Student: The target is a cupin domain-containing protein from Paenibacillus, possibly one domain of it, and the binder is a nanobody. The target reads: MNFKLMDLRNHLNELKEVEKNAYYEFLKVSSMSVGLYKLNKGELDKQKPHTEDEVYFIIEGEASFQNGDTITQISKGDVLFVEAHKDHRFFNITEDLTTLVFFSPAEHANK
The starting nanobody reads: QVQLVESGGGLVQAGGSLRLSCAASGRASLILQNGWFRQAPGKEREFVAAIRWIDGSTYYADSVKGRFTISRDNAKNTVYLQMNSLKPEDTAVYYCAALRGVTLEPDKEDFYDYWGQGTQVTVSS
How does this starting design sit on the target?

Tutor: Residues are counted straight along each chain, not by an antibody scheme. Every structure and outcome we discuss is computed, with a model judging the interface in silico; nothing is measured. In the modelled complex, CDR1 lies against a target helix: the binder's Arg27 forms a salt bridge with target Glu14, Ser29 hydrogen-bonds to the same glutamate, and Leu30 and Leu32 add nonpolar contact nearby. From CDR2, Arg52 rests on target Met1. CDR3 does the most. Its Arg100 pairs with target Glu19, Val102 runs backbone to backbone with target Phe26 and Lys28, Glu105 hydrogen-bonds to target Ser30, and Phe111 covers target Lys28 and Val29.

Student: The first variant carries two substitutions, R27S in CDR1 and R100K in CDR3. One swaps a long charged side chain for a small hydroxyl; the other keeps the positive charge. What happens?

Tutor: It is predicted to bind better, so it becomes the template. The contacts don't explain why. Arg27 gives up its salt bridge with target Glu14 and its packing on Glu14 and Val18, while Ser27 gains a hydrogen bond to target Glu19. Lys100 keeps the backbone hydrogen bond to target Tyr24, but the salt bridge with Glu19 is absent from this model. On paper that is a net loss of charge pairing, and since the two changes come together, neither can claim the gain.

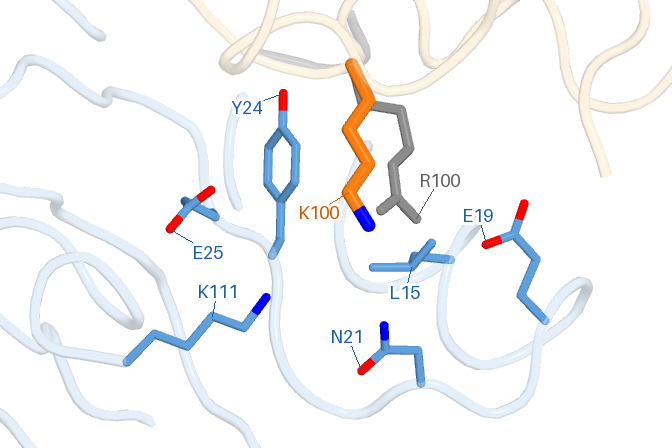
R100K beside target Glu19, Tyr24 and Glu25, with the old side chain in gray, the new one in orange and the target's residues in blue. Dashes in these pictures mark polar contacts in a single prediction; some don't hold up in repeat predictions, and the text doesn't count them.

Student: Next, L99V and E105P, both in CDR3. Leu99 lies on target Lys28, and Glu105 holds target Ser30 and touches Val29. What do valine and proline do there?

Tutor: A large predicted loss follows, and the template stays as it is. The model cannot place either new residue reliably, so there are no new contacts to read. A likely factor is that proline's side chain has no polar group to replace glutamate's hydrogen bonds to Ser30, though L99V may share the blame.

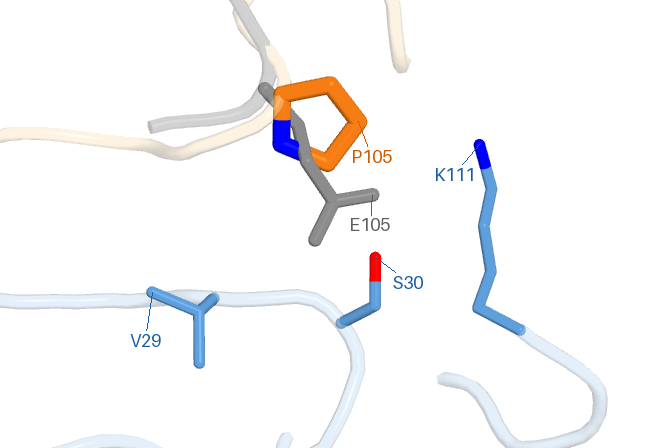
E105P beside target Val29 and Ser30.

Student: Then D55K in CDR2 with E105I in CDR3. Asp55 only grazes target Met1, while Glu105 has the contacts you just described. How does this pair fare?

Tutor: Far worse, by prediction, and it is set aside. Again the pose is too uncertain to show what Lys55 or Ile105 touches. Isoleucine, like proline, cannot make glutamate's side-chain hydrogen bonds, which may matter here, but D55K changes a charge at the same time and the two effects can't be separated.

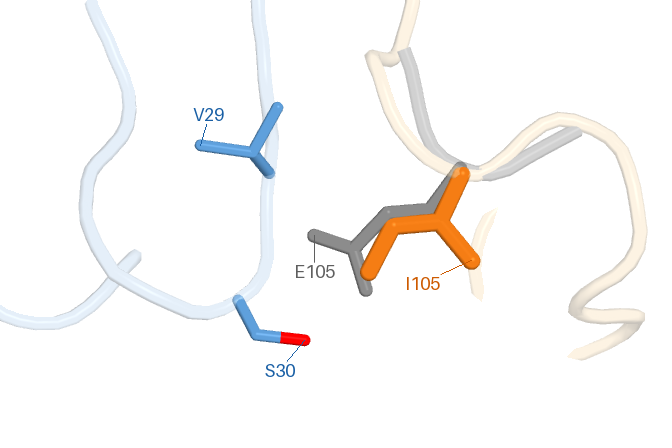
E105I laid onto the earlier design's pose, beside target Val29 and Ser30.

Student: Back to CDR1, with S27T and S29H together. Ser27 hydrogen-bonds to target Glu19 and Ser29 to target Glu14. What changes?

Tutor: The variant is predicted to bind better, and both substitutions pass into the template. Thr27 keeps the hydrogen bond to Glu19 and adds packing on target Val18 and Glu19. His29 keeps the hydrogen bond to Glu14 and now packs on it too. Elsewhere, the binder's Asp113 loses its salt bridge with target Lys28. The larger side chains probably help by covering more of the helix without giving up their polar contacts, although the pair is only tested together.

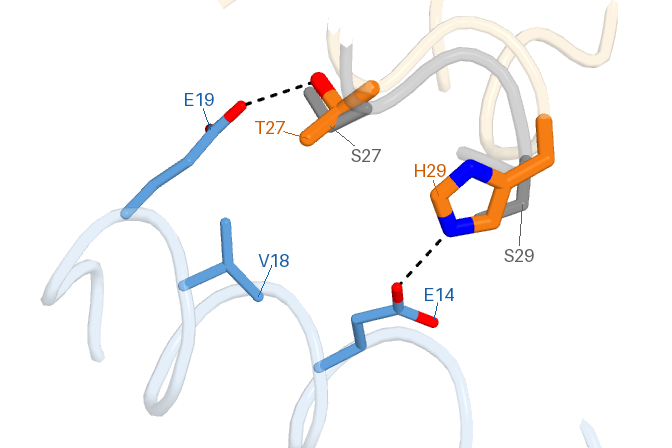
S27T and S29H beside target Glu14, Val18 and Glu19.

Student: What about D55F in CDR2 with L104S in CDR3? Leu104 packs on target Val29, and Asp55 still sits at the edge near Met1.

Tutor: This one brings a large predicted loss, so the template is unchanged. Ser104 makes only slight contact with target Met1 and Val29, and Phe55 finds little more than a brush with target Asn2. Around them, Val102 gains packing on Met1, but Ile54 loses its own contact there and Glu105 no longer packs on Ser30. Serine is probably too small and polar to replace leucine on this nonpolar patch; how much D55F adds is unknown.

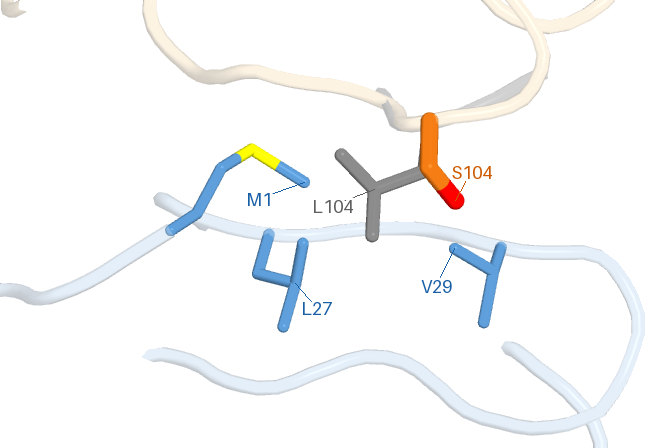
L104S beside target Met1, Leu27 and Val29.

Student: Now T27G in CDR1 and L104K in CDR3. One removes a side chain that packs on target Val18 and Glu19 and hydrogen-bonds to Glu19; the other puts a charge where leucine meets Val29.

Tutor: The variant is predicted to bind far worse, and the template holds. Neither new residue has a trustworthy position, so only the old contacts can guide us. A charged lysine probably suits the nonpolar surface near Val29 poorly, but glycine also gives up everything Thr27's side chain does, and nothing here tells the two apart.

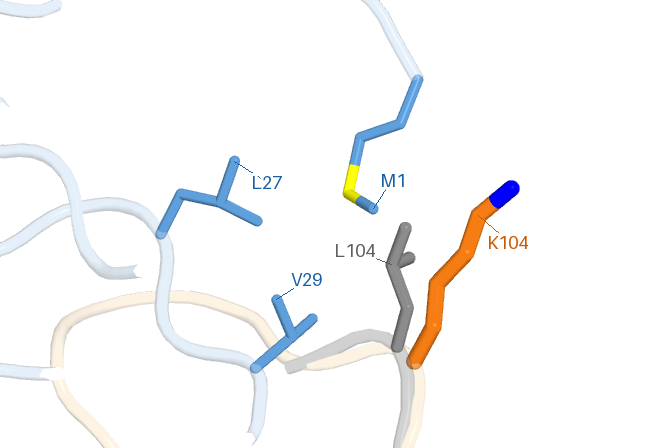
L104K beside target Met1, Leu27 and Val29.

Student: A single substitution this time: R52I in CDR2, where the arginine packs on target Met1. Does isoleucine change much?

Tutor: Yes, there is a predicted gain, and Ile52 joins the template. It packs on Met1 just as the arginine does, while Leu104 loses its packing on target Val29. The contact list alone wouldn't foretell an improvement. A reasonable inference is that a nonpolar side chain is a better match for methionine than a charged one.

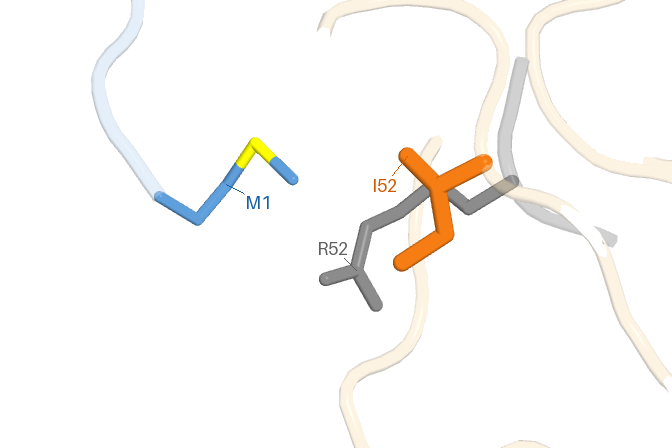
R52I beside target Met1.

Student: G101A, in CDR3, adds just one methyl group. Gly101 lies lightly against target Tyr24, Glu25 and Phe26. What does the model make of it?

Tutor: It is predicted to bind worse, so glycine stays. Curiously, Ala101 packs on Phe26, which is more contact than before. The contacts therefore don't account for the loss; perhaps there is little room for any side chain at this point.

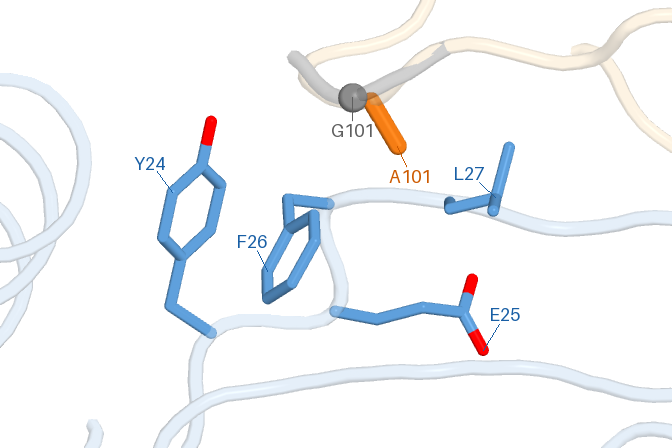
G101A beside target Tyr24, Glu25, Phe26 and Leu27.

Student: T27R puts the starting design's arginine back into CDR1, now in the current template. Thr27 hydrogen-bonds to target Glu19, and there are two glutamates nearby. Where does that lead?

Tutor: To a predicted loss, and threonine is retained. Arg27 packs on target Val18 but forms no salt bridge with either glutamate in this model, and the hydrogen bond to Glu19 disappears. Leu30 also loses its packing on target Leu15. It seems that a positive charge near acidic residues is worth little unless it actually pairs with one.

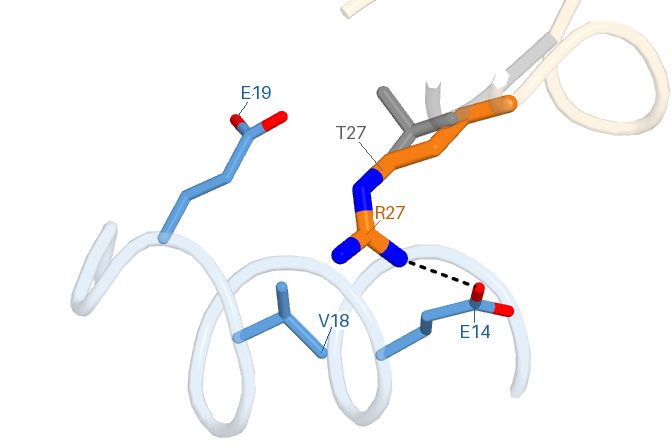
T27R beside target Glu14, Val18 and Glu19.

Student: F111Q, in CDR3, trades an aromatic ring for a polar amide. Phe111 packs on target Lys28 and Val29. Can glutamine do the job?

Tutor: Not according to the prediction, which is far worse; the template keeps Phe111. Gln111 still packs on Lys28 and gains a backbone hydrogen bond to it, and the binder's Leu99 and Leu104 each pick up a contact with Lys28 as well. What goes missing is the packing on Val29. The lost aromatic, nonpolar surface probably outweighs those additions.

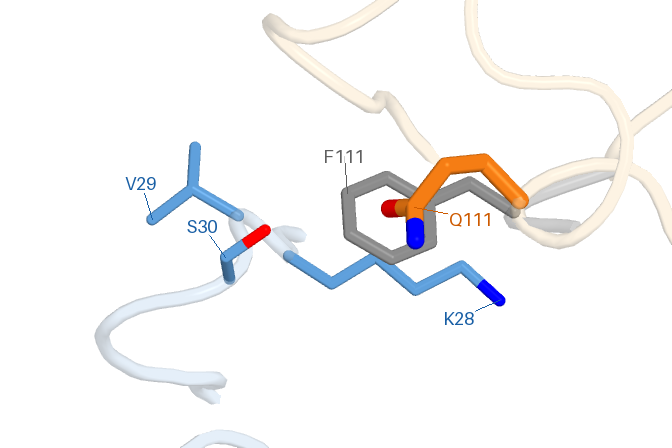
F111Q beside target Lys28, Val29 and Ser30.

Student: Then H29S in CDR1 comes with F111Y in CDR3. Tyrosine keeps the ring and adds a hydroxyl, while serine takes away the histidine ring that packs on target Glu14.

Tutor: The pair is predicted to bind worse, and neither is kept. Tyr111 still packs on Lys28 and Val29 and even gains a hydrogen bond to the backbone of target Ser30, while Leu104 recovers its packing on Val29. Ser29 keeps the hydrogen bond to Glu14 but loses the packing. That lost ring contact is the one visible deficit, so it may be the reason, but a cost from tyrosine can't be excluded.

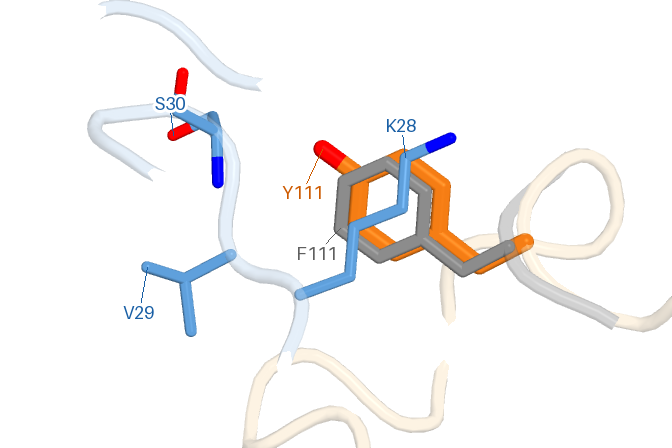
F111Y beside target Lys28, Val29 and Ser30.

Student: V102M in CDR3 is next. Val102 packs on target Phe3 and pairs backbone to backbone with Phe26 and Lys28. Methionine is longer but still nonpolar.

Tutor: The model predicts a large loss, and valine remains. Met102 keeps the backbone pairing and the Phe3 contact, and adds packing on target Met1; the binder's Gln1 also gains contact with Glu19. However, Ile54 in CDR2 loses its packing on both Met1 and Phe3. Perhaps the longer side chain takes space that Ile54 needs.

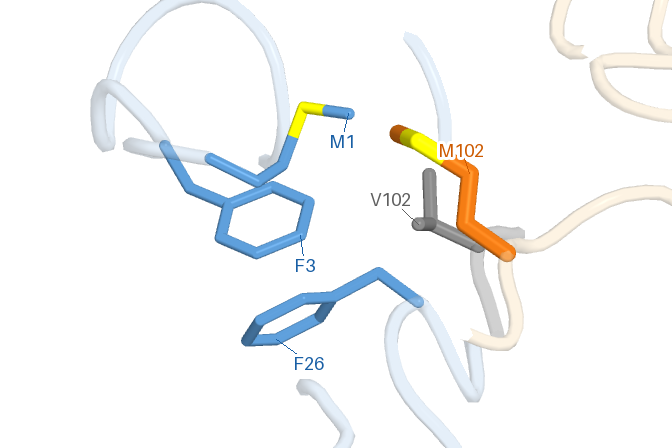
V102M beside target Met1, Phe3 and Phe26.

Student: Position 101 comes up again with G101K, now alongside K108T, also in CDR3. Target Glu25 is close to 101, and Lys108 lies loosely near target Ser30. Does the charge find a partner?

Tutor: It does, yet the variant is predicted to bind worse and the template stands. Lys101 forms a salt bridge with Glu25 and packs on Glu25 and Phe26, but it also sits close to target Lys28, which has the same charge. Thr108 has no steady contact with the target. Repulsion from Lys28 may offset the new salt bridge, though K108T could contribute too.

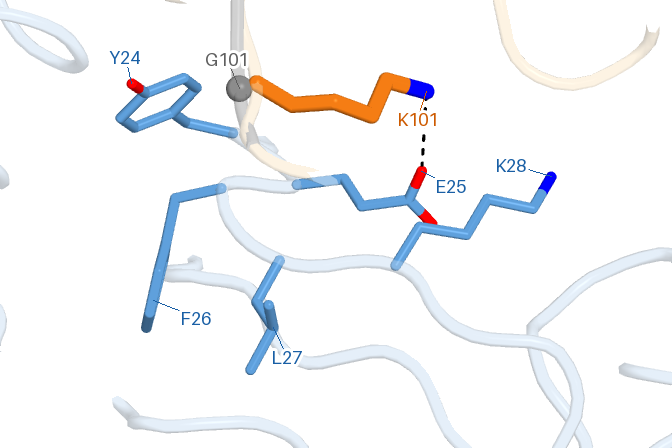
G101K beside target Tyr24, Glu25, Phe26, Leu27 and Lys28.

Student: What of H29N in CDR1 with E105Q in CDR3? Both new side chains can still hydrogen-bond.

Tutor: They do, but the result is a predicted loss, and the template is untouched. Asn29 keeps the hydrogen bond to target Glu14 without histidine's packing. Gln105 keeps both hydrogen bonds to target Ser30 and the packing on Val29, but no longer packs on Ser30. The reduced packing probably matters, and the two positions can't be told apart.

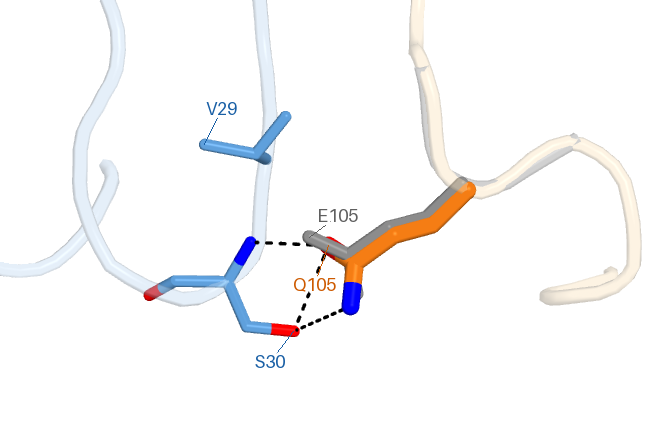
E105Q beside target Val29 and Ser30.

Student: And L30S in CDR1 with K108H in CDR3? Leu30 packs on target His11, Glu14 and Leu15, while Lys108 has only that loose contact near Ser30.

Tutor: This variant is predicted to bind worse, so leucine and lysine stay. Ser30 in the binder swaps all that packing for one hydrogen bond to target Glu14, and His108 touches the target as lightly as the lysine did. The lost nonpolar surface is the likelier cause, though the paired change leaves some doubt.

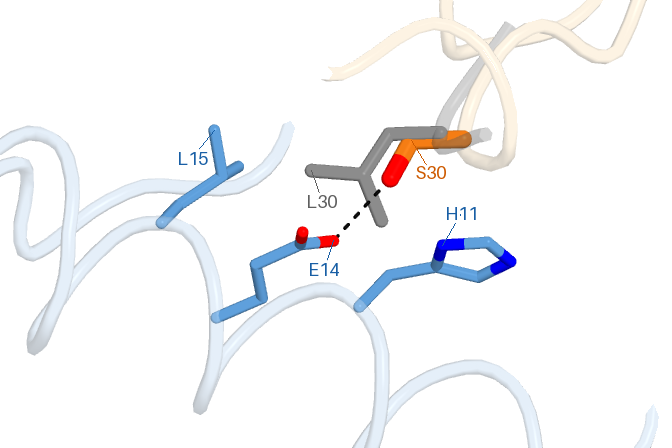
L30S beside target His11, Glu14 and Leu15.

Student: Finally, V102E and L104W, both in CDR3. Val102 packs on target Phe3, and Leu104 packs on target Met1.

Tutor: A large predicted loss, and the template stands. The model gives no dependable position for either new residue. Placing a charged glutamate by nonpolar Phe3 is probably unfavorable, but the bulky tryptophan may be equally to blame.

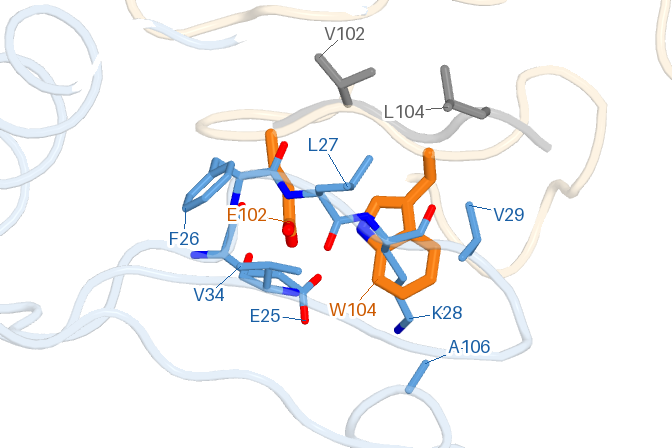
V102E and L104W laid onto the earlier design's pose, beside target residues including Phe26, Lys28 and Val29.

Student: So which design is the overall best?

Tutor: The one carrying R27T, S29H, R52I and R100K relative to the start. It is predicted to bind far better than the starting design, with moderate confidence in its modelled interface. There, Lys100 does form a salt bridge with target Glu19. Its sequence reads: QVQLVESGGGLVQAGGSLRLSCAASGTAHLILQNGWFRQAPGKEREFVAAIIWIDGSTYYADSVKGRFTISRDNAKNTVYLQMNSLKPEDTAVYYCAALKGVTLEPDKEDFYDYWGQGTQVTVSS

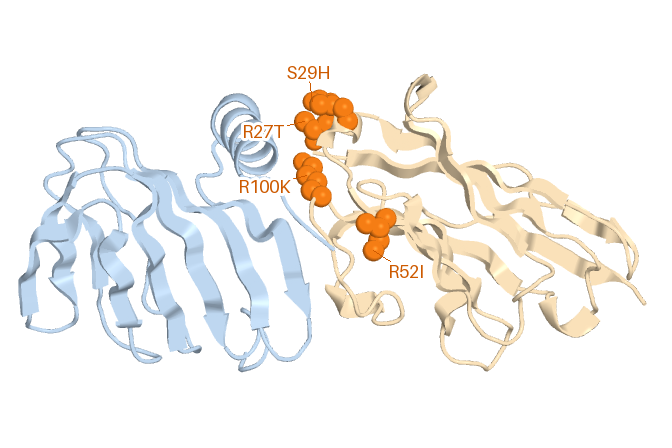
The whole final complex, with the target in pale blue, the binder in pale orange and the side chains that differ from the start as orange spheres.

Student: What does this target want from a binder, then?

Tutor: Along the helix, the predictions favor a small hydroxyl side chain at 27, where threonine reaches target Glu19 and arginine does worse on its own. They favor histidine at 29, which both packs on and hydrogen-bonds to Glu14, and leucine at 30, although the alternatives at those two positions are tested only alongside other changes. Lysine at 100 is a reasonable choice, but its benefit over arginine is never isolated.

Around target Met1 and Phe3, nonpolar side chains of the right size are favored: isoleucine at 52, valine at 102 and leucine at 104. Methionine at 102 is costly by itself. Serine, lysine and tryptophan at 104 all appear in much weaker variants, each with a partner change.

By target Lys28 to Ser30, the predictions favor phenylalanine at 111, with glutamine clearly poor, and glutamate at 105, where every replacement comes paired. Keep glycine at 101, since even alanine is worse.

So avoid polar or charged groups on the nonpolar patches, and bulk where the fit is close. Be wary, too, of counting contacts: several variants gain some and are still predicted to bind worse.